# Fitting a helical minibinder to a cupredoxin-like domain

How can a helical protein grip a surface made mostly of loops, where aromatic rings and prolines lie beside charged arginines? That was the chemical problem posed by this site on an EfeO-type cupredoxin-like domain-containing protein from Alphaproteobacteria.

The target sequence was: MPLSRRQFLLAASIAPFSAGLATSANATTTHEVSIEGFAFSPASLSIAAGDTVTFTNNDAAPHTATAQSAGLDTGTLNSGDSESLTFNTPGTFAYRCRFHPAMRGTVTVT

The starting minibinder, 82 residues long, was: SAIERIRRRLPSPYLREIMVQYLQAVPSERAQRRIADRVLRAVRALGRPPASPKEDNRQLISYMEIGGEAEEEVEAEEAAAQ

Computed backbone of the complex, before any changes:
Amino acid sequence: MPLSRRQFLLAASIAPFSAGLATSANATTTHEVSIEGFAFSPASLSIAAGDTVTFTNNDAAPHTATAQSAGLDTGTLNSGDSESLTFNTPGTFAYRCRFHPAMRGTVTVT
Amino acid sequence: SAIERIRRRLPSPYLREIMVQYLQAVPSERAQRRIADRVLRAVRALGRPPASPKEDNRQLISYMEIGGEAEEEVEAEEAAAQ
């Protein structure tokens, strides 16, 4: 029986069990962006890779935060809703409201 | 104006109030007119007012999607005209 393929998979699996706890436990931060007055606040945000951004809609109108280049989308945020996006890849990511394209923001990930 | 047309012709007070706020935030008058034209066409095609708060919200989302598409079209047209 060739166990070598399972040994490779188990080594990768061990990384998620142990390394996942070690890599995620102390390094990640959650940042807040408010949606109010048809604007993102702050409009420019700098974060570390692996950090999370939580968008809260404080308007009566529905909004999204959609980062096409990162493949990330909050979906529709009704009034009072919050959703989070995690940014794992370093880069500068422009995002905007799908319903109101003039509403724009930028997340810089280092 | 596009805002006056929405105020006069959109039947739901809830939808009307939010759509007016939305249009006020749209930077292009050309985009405002296109949004109002398309939203009011969709209202006419529906043929009846929303029956519940849940249907109100579904219609609001639909109008916001119409608005986003129209605004992107106008942005692209204005950029190409530069």
């Amino acid at each position: 029986m060739p166990l070598s393929r399972r040994q490779f998979l188990l080594a990768a699996s061990i990384a998620p069990f142990s390394a996942g706890l070690a890599t995620s436990a102390n390094a990640t931060t959650t940042h807040e962006v408010s949606i109010e007055g048809f604007a993102f606040s702050p409009a420019s945000l700098s974060i570390a890779a692996g950090d999370t951004v939580t968008f809260t809609n404080n308007d009566a109108a529905p909004h999204t935060a959609t980062a096409q280049s990162a493949g990330l989308d909050t979906g529709t945020l009704n009034s009072g809703d919050s959703e989070s996006l995690t940014f794992n890849t370093p880069g500068t990511f422009a995002y905007r409201c799908r319903f109101h394209p003039a509403m724009r923001g930028t997340v810089t990930v280092t | 104006s596009a805002i006056e047309r929405i105020r006069r012709r959109l039947p739901s007070p809830y939808l009307r109030e939010i759509m007016v706020q939305y249009l006020q935030a749209v930077p292009s008058e050309r985009a405002q007119r296109r949004i109002a034209d398309r939203v009011l066409r969709a209202v006419r095609a529906l043929g009846r007012p929303p029956a519940s708060p849940k249907e109100d919200n579904r219609q609001l989302i639909s109008y916001m999607e119409i608005g986003g598409e129209a605004e992107e079209e106008v942005e692209a047209e204005e950029a190409a005209a530069q």

All structures and binding outcomes here came from computational prediction, and none was measured.

At the start, the binder's second helix laid Ile18 against target Ala60 and Ala61, and Tyr22 and Ala25 against target Phe38 and His100. Its fourth helix ran across target Pro62, Phe99 and Pro101, with binder Glu65 and Glu75 pairing with the target's arginines. Each design introduced replacements into the current lead, the best binder up to that point.

## 1. Tyr22Arg, Ala25Met, Ile61Glu and Glu71Gly

The first design combined Tyr22Arg, Ala25Met, Ile61Glu and Glu71Gly, and predicted affinity decreased sharply. Binder Tyr22 had rested against target Phe38, Phe99 and His100, and binder Ile61 against target Pro62 and Thr76. The variant had no reliable placement. Putting charges into these largely nonpolar contacts was a plausible cause, though no replacement was tested alone.

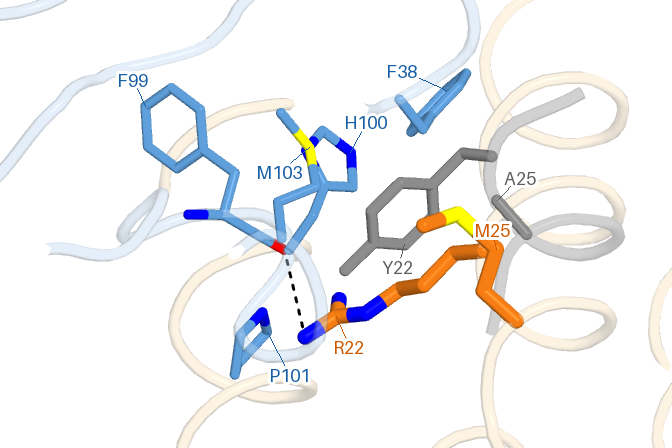
Tyr22Arg and Ala25Met near target Phe38, Phe99 and His100, with old side chains gray, new ones orange and target residues blue. In every panel, a dashed line is a polar contact in that particular model; the description keeps to bonds found in a majority of the models.

## 2. Glu71Leu and Glu72Asp

Glu71Leu with Glu72Asp gave a poorer predicted binder. Leucine kept position 71 against target Pro101, while the shorter aspartate traded that proline for a salt bridge to target Arg96. Binder Glu75 lost its own bridge to that arginine, and binder Pro27 left target Ala102, so the new pairing apparently cost more than it supplied.

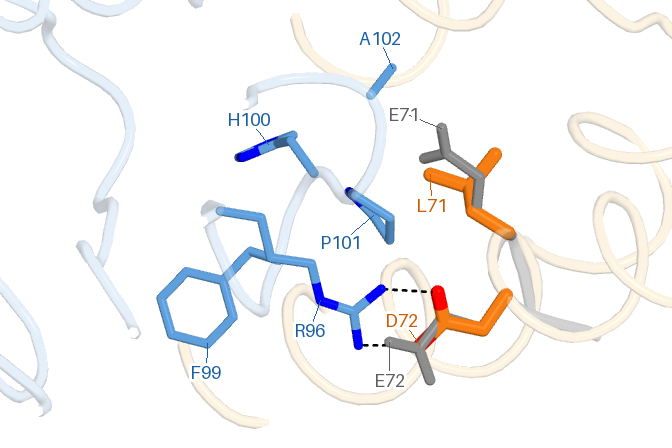
Glu71Leu and Glu72Asp beside target Arg96 and Pro101.

## 3. Gly67Lys and Glu71Asp

With Gly67Lys and Glu71Asp, predicted affinity decreased greatly. Binder Gly67 had only grazed target Phe99, and binder Glu71 had lain against target Pro101. A lysine may not have fitted where glycine sat, but there was no dependable complex in which to check.

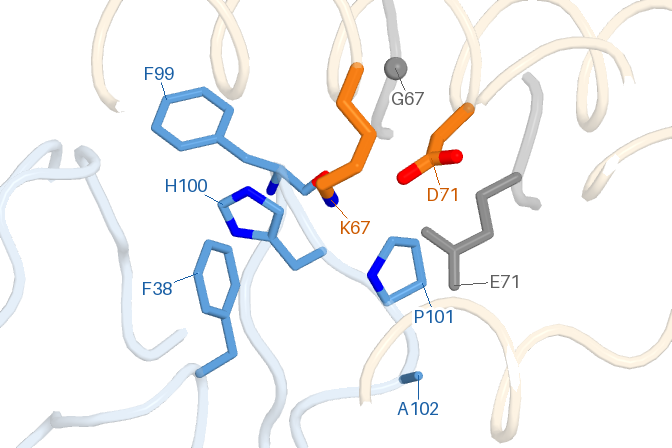
Gly67Lys and Glu71Asp with target Phe99 and Pro101.

## 4. Ile61Arg and Glu71Asp

The design carrying Ile61Arg and Glu71Asp was a poorer predicted binder. The arginine retained isoleucine's contact with target Thr76 but not with Pro62, and binder Asn57 lost its hydrogen bond to target Asn78. Since the aspartate still met target Pro101, the loss of nonpolar packing at position 61 seemed the likelier cause.

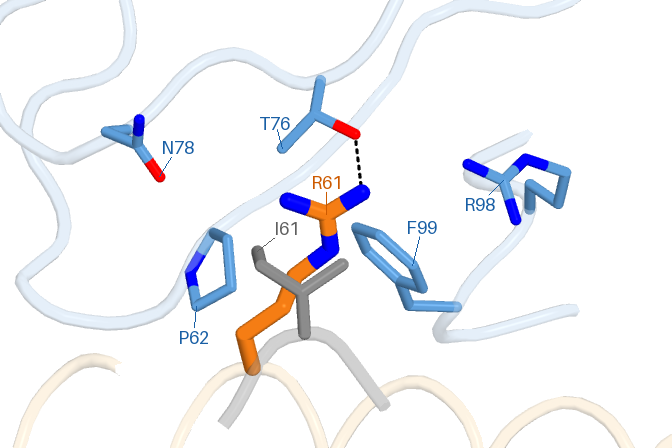
Ile61Arg near target Pro62, Thr76 and Asn78.

## 5. Tyr22Ile and Gly68Glu

Tyr22Ile and Gly68Glu brought a large decrease in predicted affinity. Gone were the tyrosine that met the target's aromatic rings and the glycine whose backbone hydrogen-bonded to that of target Phe99. So close an approach probably left little room for glutamate, although the new arrangement was too uncertain to interpret.

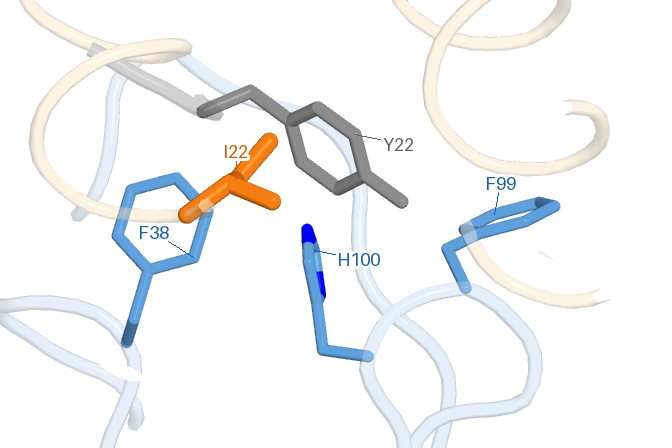
Tyr22Ile with target Phe38, Phe99 and His100.

## 6. Ala25Gln, Val26Gln, Gly68Trp and Glu71Trp

Next came Ala25Gln, Val26Gln, Gly68Trp and Glu71Trp, which made a far poorer predicted binder. The first two positions had been near target His100, and the others against target Phe99 and Pro101. No credible pose emerged. Crowding by tryptophan at the former glycine was one possible reason among several.

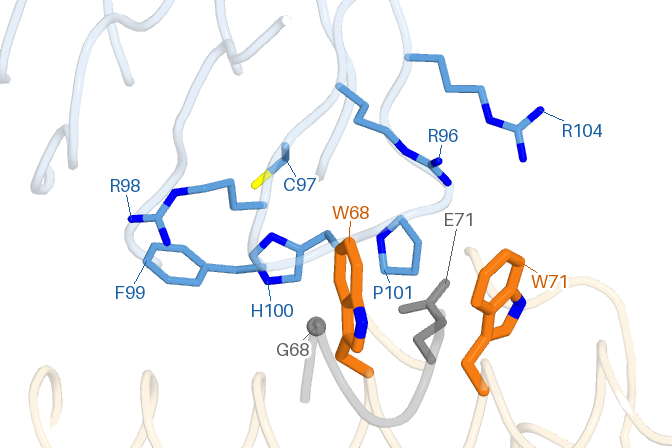
Gly68Trp and Glu71Trp alongside target Phe99 and Pro101.

## 7. Ser62Arg and Gly68Ala

With Ser62Arg and Gly68Ala, predicted affinity increased, and this design became the current lead. Where glycine had offered a backbone hydrogen bond, alanine nestled against target Phe99 and Pro101. Binder Ile61 also reached target Phe99, although binder Tyr22 lost its hydrogen bond to that residue's backbone.

Binder position 62 made no lasting target contact as either serine or arginine. That suggested the gain came from a methyl group filling a small nonpolar space, but the two replacements were never separated.

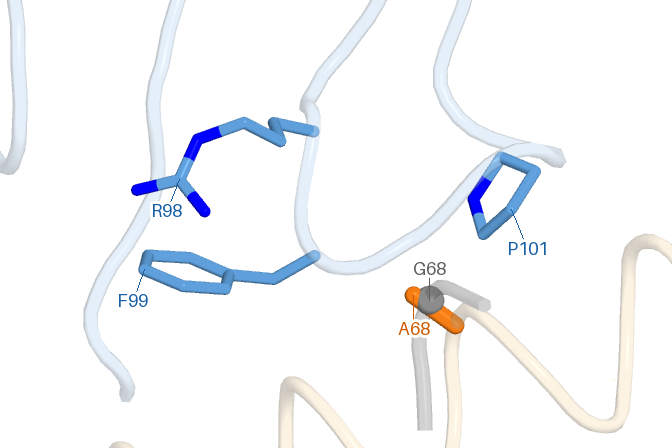
Gly68Ala beside target Phe99 and Pro101.

## 8. Pro27Met and Ala68Phe

Adding Pro27Met and Ala68Phe decreased predicted affinity steeply. Binder Pro27 had touched target Ala102 from a loop, and the variant could not be placed with confidence. A phenyl ring may have overfilled alanine's space against target Phe99 and Pro101, while removing proline may have loosened the binder's loop.

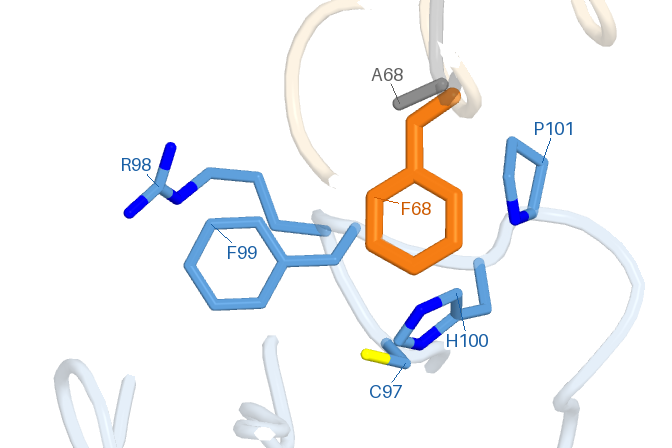
Ala68Phe, laid onto the earlier design's pose, near target Phe99 and Pro101.

## 9. Tyr22Gln, Pro27Ile, Ala68Ile and Glu71Asp

Together, Tyr22Gln, Pro27Ile, Ala68Ile and Glu71Asp produced a much poorer predicted binder. The original residues had covered target Phe38 and the loop from Phe99 to Ala102; their successors had no trustworthy contacts. Lost aromatic packing at position 22 and branched bulk at 68 were both reasonable suspects.

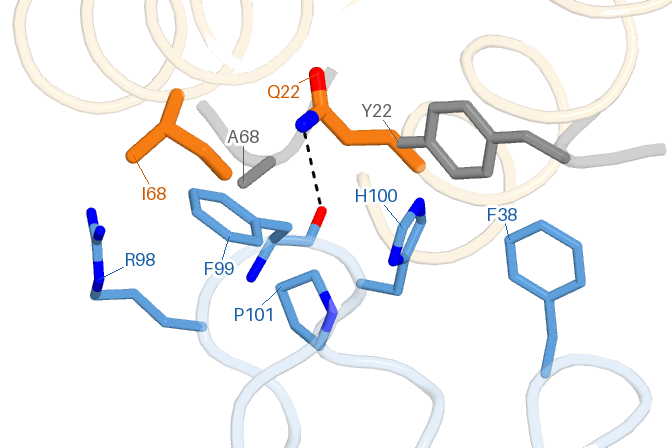
Ala68Ile and Tyr22Gln with target Phe38, Phe99, His100 and Pro101.

## 10. Tyr22Phe and Ala68Trp

After Tyr22Phe and Ala68Trp, predicted affinity decreased drastically, and no convincing complex formed. Phenylalanine preserved the ring that had met target Phe38 and His100, whereas tryptophan was far larger than the alanine beside target Phe99 and Pro101. Crowding at position 68 was the simpler inference, though the missing hydroxyl could also have mattered.

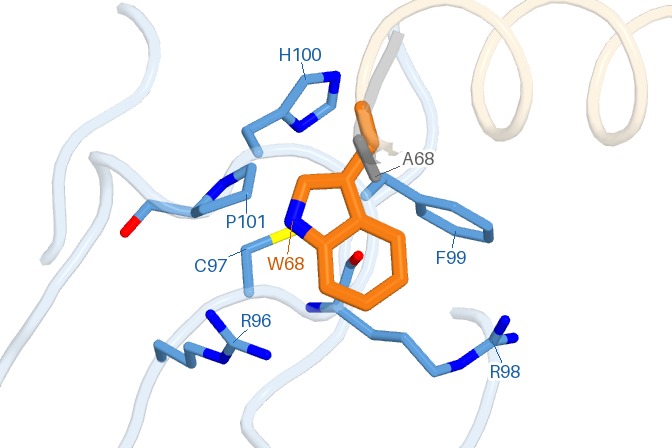
Ala68Trp, superimposed on the earlier design's pose, with target Phe99 and Pro101.

## 11. Tyr14Lys and Val20Ile

Tyr14Lys and Val20Ile, both in the second helix, yielded a better predicted binder, and both were carried forward. The tyrosine had merely brushed target Ala60, the lysine made no persistent contact, and position 20 had none before or after. The contacts did not explain this gain.

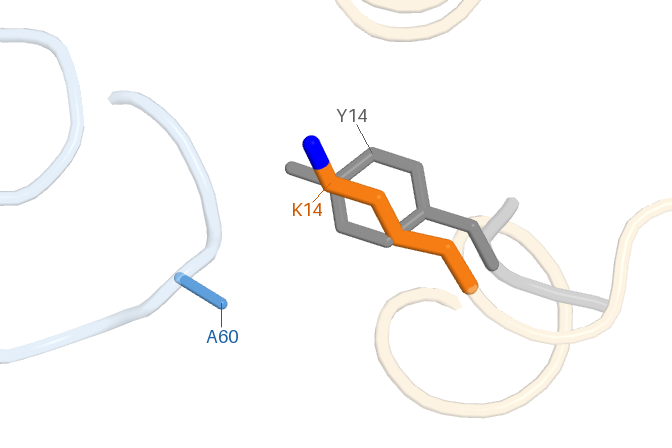
Tyr14Lys and target Ala60.

## 12. Gln21Ile, Ile61Asn, Glu71Ile and Glu75Asn

The replacements Gln21Ile, Ile61Asn, Glu71Ile and Glu75Asn decreased predicted affinity severely. In the current lead, binder Ile61 lay against target Pro62 and Phe99, and binder Glu75 paired with target Arg104. Asparagine offered neither the hydrocarbon surface of one nor the charge of the other, a likely handicap, though the variant's pose remained unresolved.

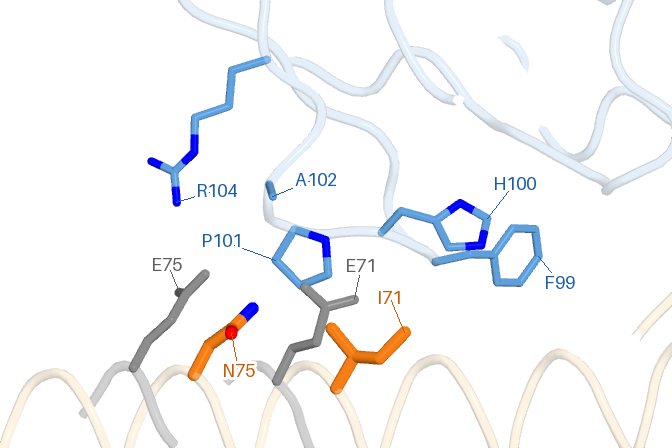
Glu71Ile and Glu75Asn, laid onto the earlier design's pose, near target Pro101 and Arg104.

## 13. Tyr22Val and Ile61Tyr

Pairing Tyr22Val with Ile61Tyr made a far poorer predicted binder. Valine still touched target Phe38 and His100, and binder Gln21 gained contact with that phenylalanine. The new tyrosine kept target Pro62, met Thr76 and hydrogen-bonded to Asn78, but lacked isoleucine's contact with Phe99. These contacts hardly explained so large a drop; perhaps valine covered the target's rings less fully.

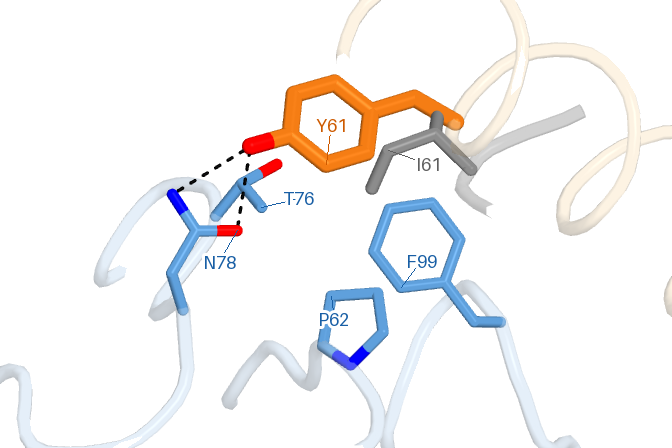
Ile61Tyr among target Pro62, Thr76, Asn78 and Phe99.

## 14. Leu15Gln, Ala25Leu, Leu46Glu and Glu69Arg

With Leu15Gln, Ala25Leu, Leu46Glu and Glu69Arg, predicted affinity increased, and all four passed into the current lead. Binder Leu25 presented a larger nonpolar side chain to target Phe38. Binder Arg69 hydrogen-bonded to the backbone of target Arg98, whereas the glutamate had made no stable contact. Binder positions 15 and 46 stayed out of the interface.

Nearby, binder Gln21 settled against target Phe38, and binder Tyr22 met target Ala102 and hydrogen-bonded to its backbone. Binder Pro27 lost that alanine, and binder Glu72 lost a salt bridge it had by then formed with target Arg96. The gains apparently outweighed the losses, but no single replacement could take the credit.

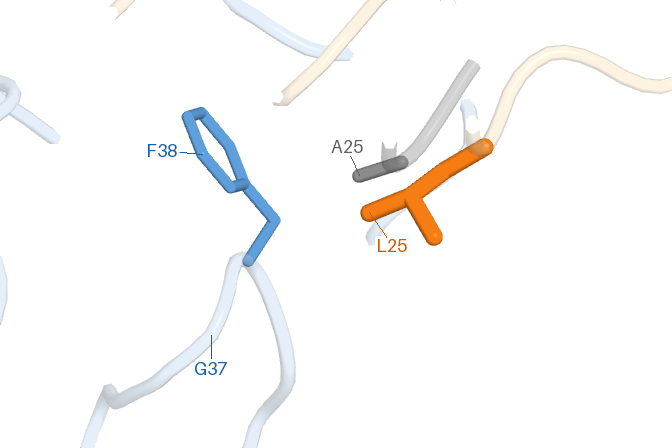
Ala25Leu beside target Gly37 and Phe38.

## 15. Leu25Pro, Asn57His, Arg69Lys and Glu75Pro

The design with Leu25Pro, Asn57His, Arg69Lys and Glu75Pro was a much poorer predicted binder, with no well-defined placement. The replaced residues had packed against target Phe38, hydrogen-bonded to Asn78 and Arg98, and paired with Arg96 and Arg104. Both prolines also fell within helices, which they may have distorted, since proline lacks a backbone amide hydrogen.

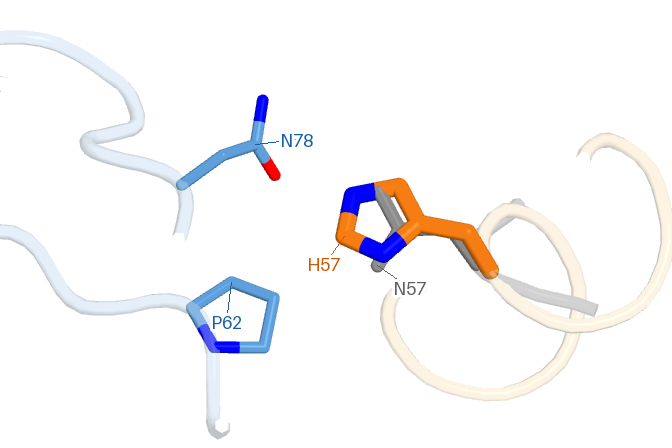
Asn57His, overlaid on the earlier design's pose, with target Pro62 and Asn78.

## 16. Tyr22Thr, Leu25Phe, Glu65Val and Glu75Met

Tyr22Thr, Leu25Phe, Glu65Val and Glu75Met decreased predicted affinity. Threonine hydrogen-bonded to target His100 but gave up Phe38 and Ala102, while the new phenylalanine spread over target Phe38, Ala102 and Met103. Valine stayed on target Phe99 and methionine found target Pro101, but the glutamates' salt bridges vanished, as did the hydrogen bond from binder Arg69. Added packing and a restored bridge from binder Glu72 to target Arg96 seemingly could not compensate.

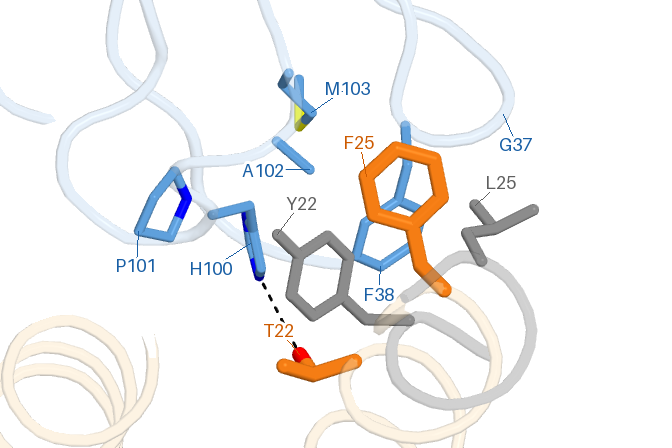
Tyr22Thr and Leu25Phe near target Phe38, His100, Ala102 and Met103.

## What this target wants from a binder

Design 14 was the best overall, a far better predicted binder than the start, with a confidently modelled interface. It carried Tyr14Lys, Leu15Gln, Val20Ile, Ala25Leu, Leu46Glu, Ser62Arg, Gly68Ala and Glu69Arg.

Its sequence was: SAIERIRRRLPSPKQREIMIQYLQLVPSERAQRRIADRVLRAVRAEGRPPASPKEDNRQLIRYMEIGARAEEEVEAEEAAAQ

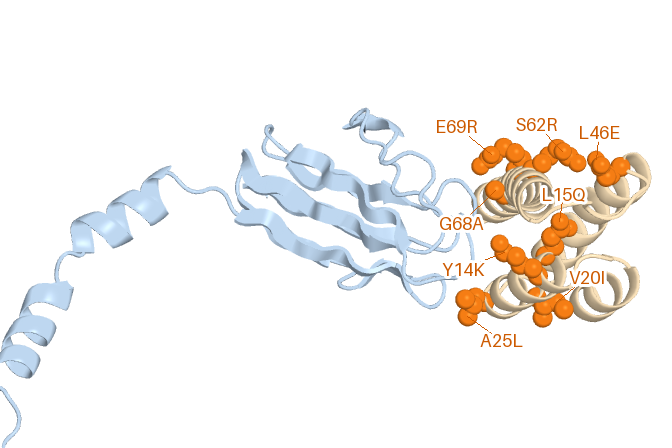
The whole final complex, with the target pale blue, the binder pale orange and side chains that differ from the start as orange spheres.

The predictions favored a largely nonpolar center built from two helices. On the second helix, that meant Ile18 against target Ala60 and Ala61, aromatic Tyr22 against target Phe38, His100 and Ala102, and Gln21 and Leu25 against target Phe38. On the fourth, it meant hydrophobic Leu60, Ile61 and Met64 around target Pro62, and a small alanine at 68 against target Phe99 and Pro101.

Around that center, they favored polar partners: binder Asn57 for target Asn78, binder Glu65 and Arg69 for the side chain and backbone of target Arg98, and binder Glu75 for target Arg96 and Arg104. Binder Glu71 and Glu72 lay along target Pro101.

The predictions disfavored designs with anything larger than alanine at binder position 68, substitutes for Tyr22 or Glu71, polar residues at 61, neutral residues in place of the salt-bridging glutamates, or new prolines in the contacting helices. Because replacements always came in groups, each of these preferences remained an inference.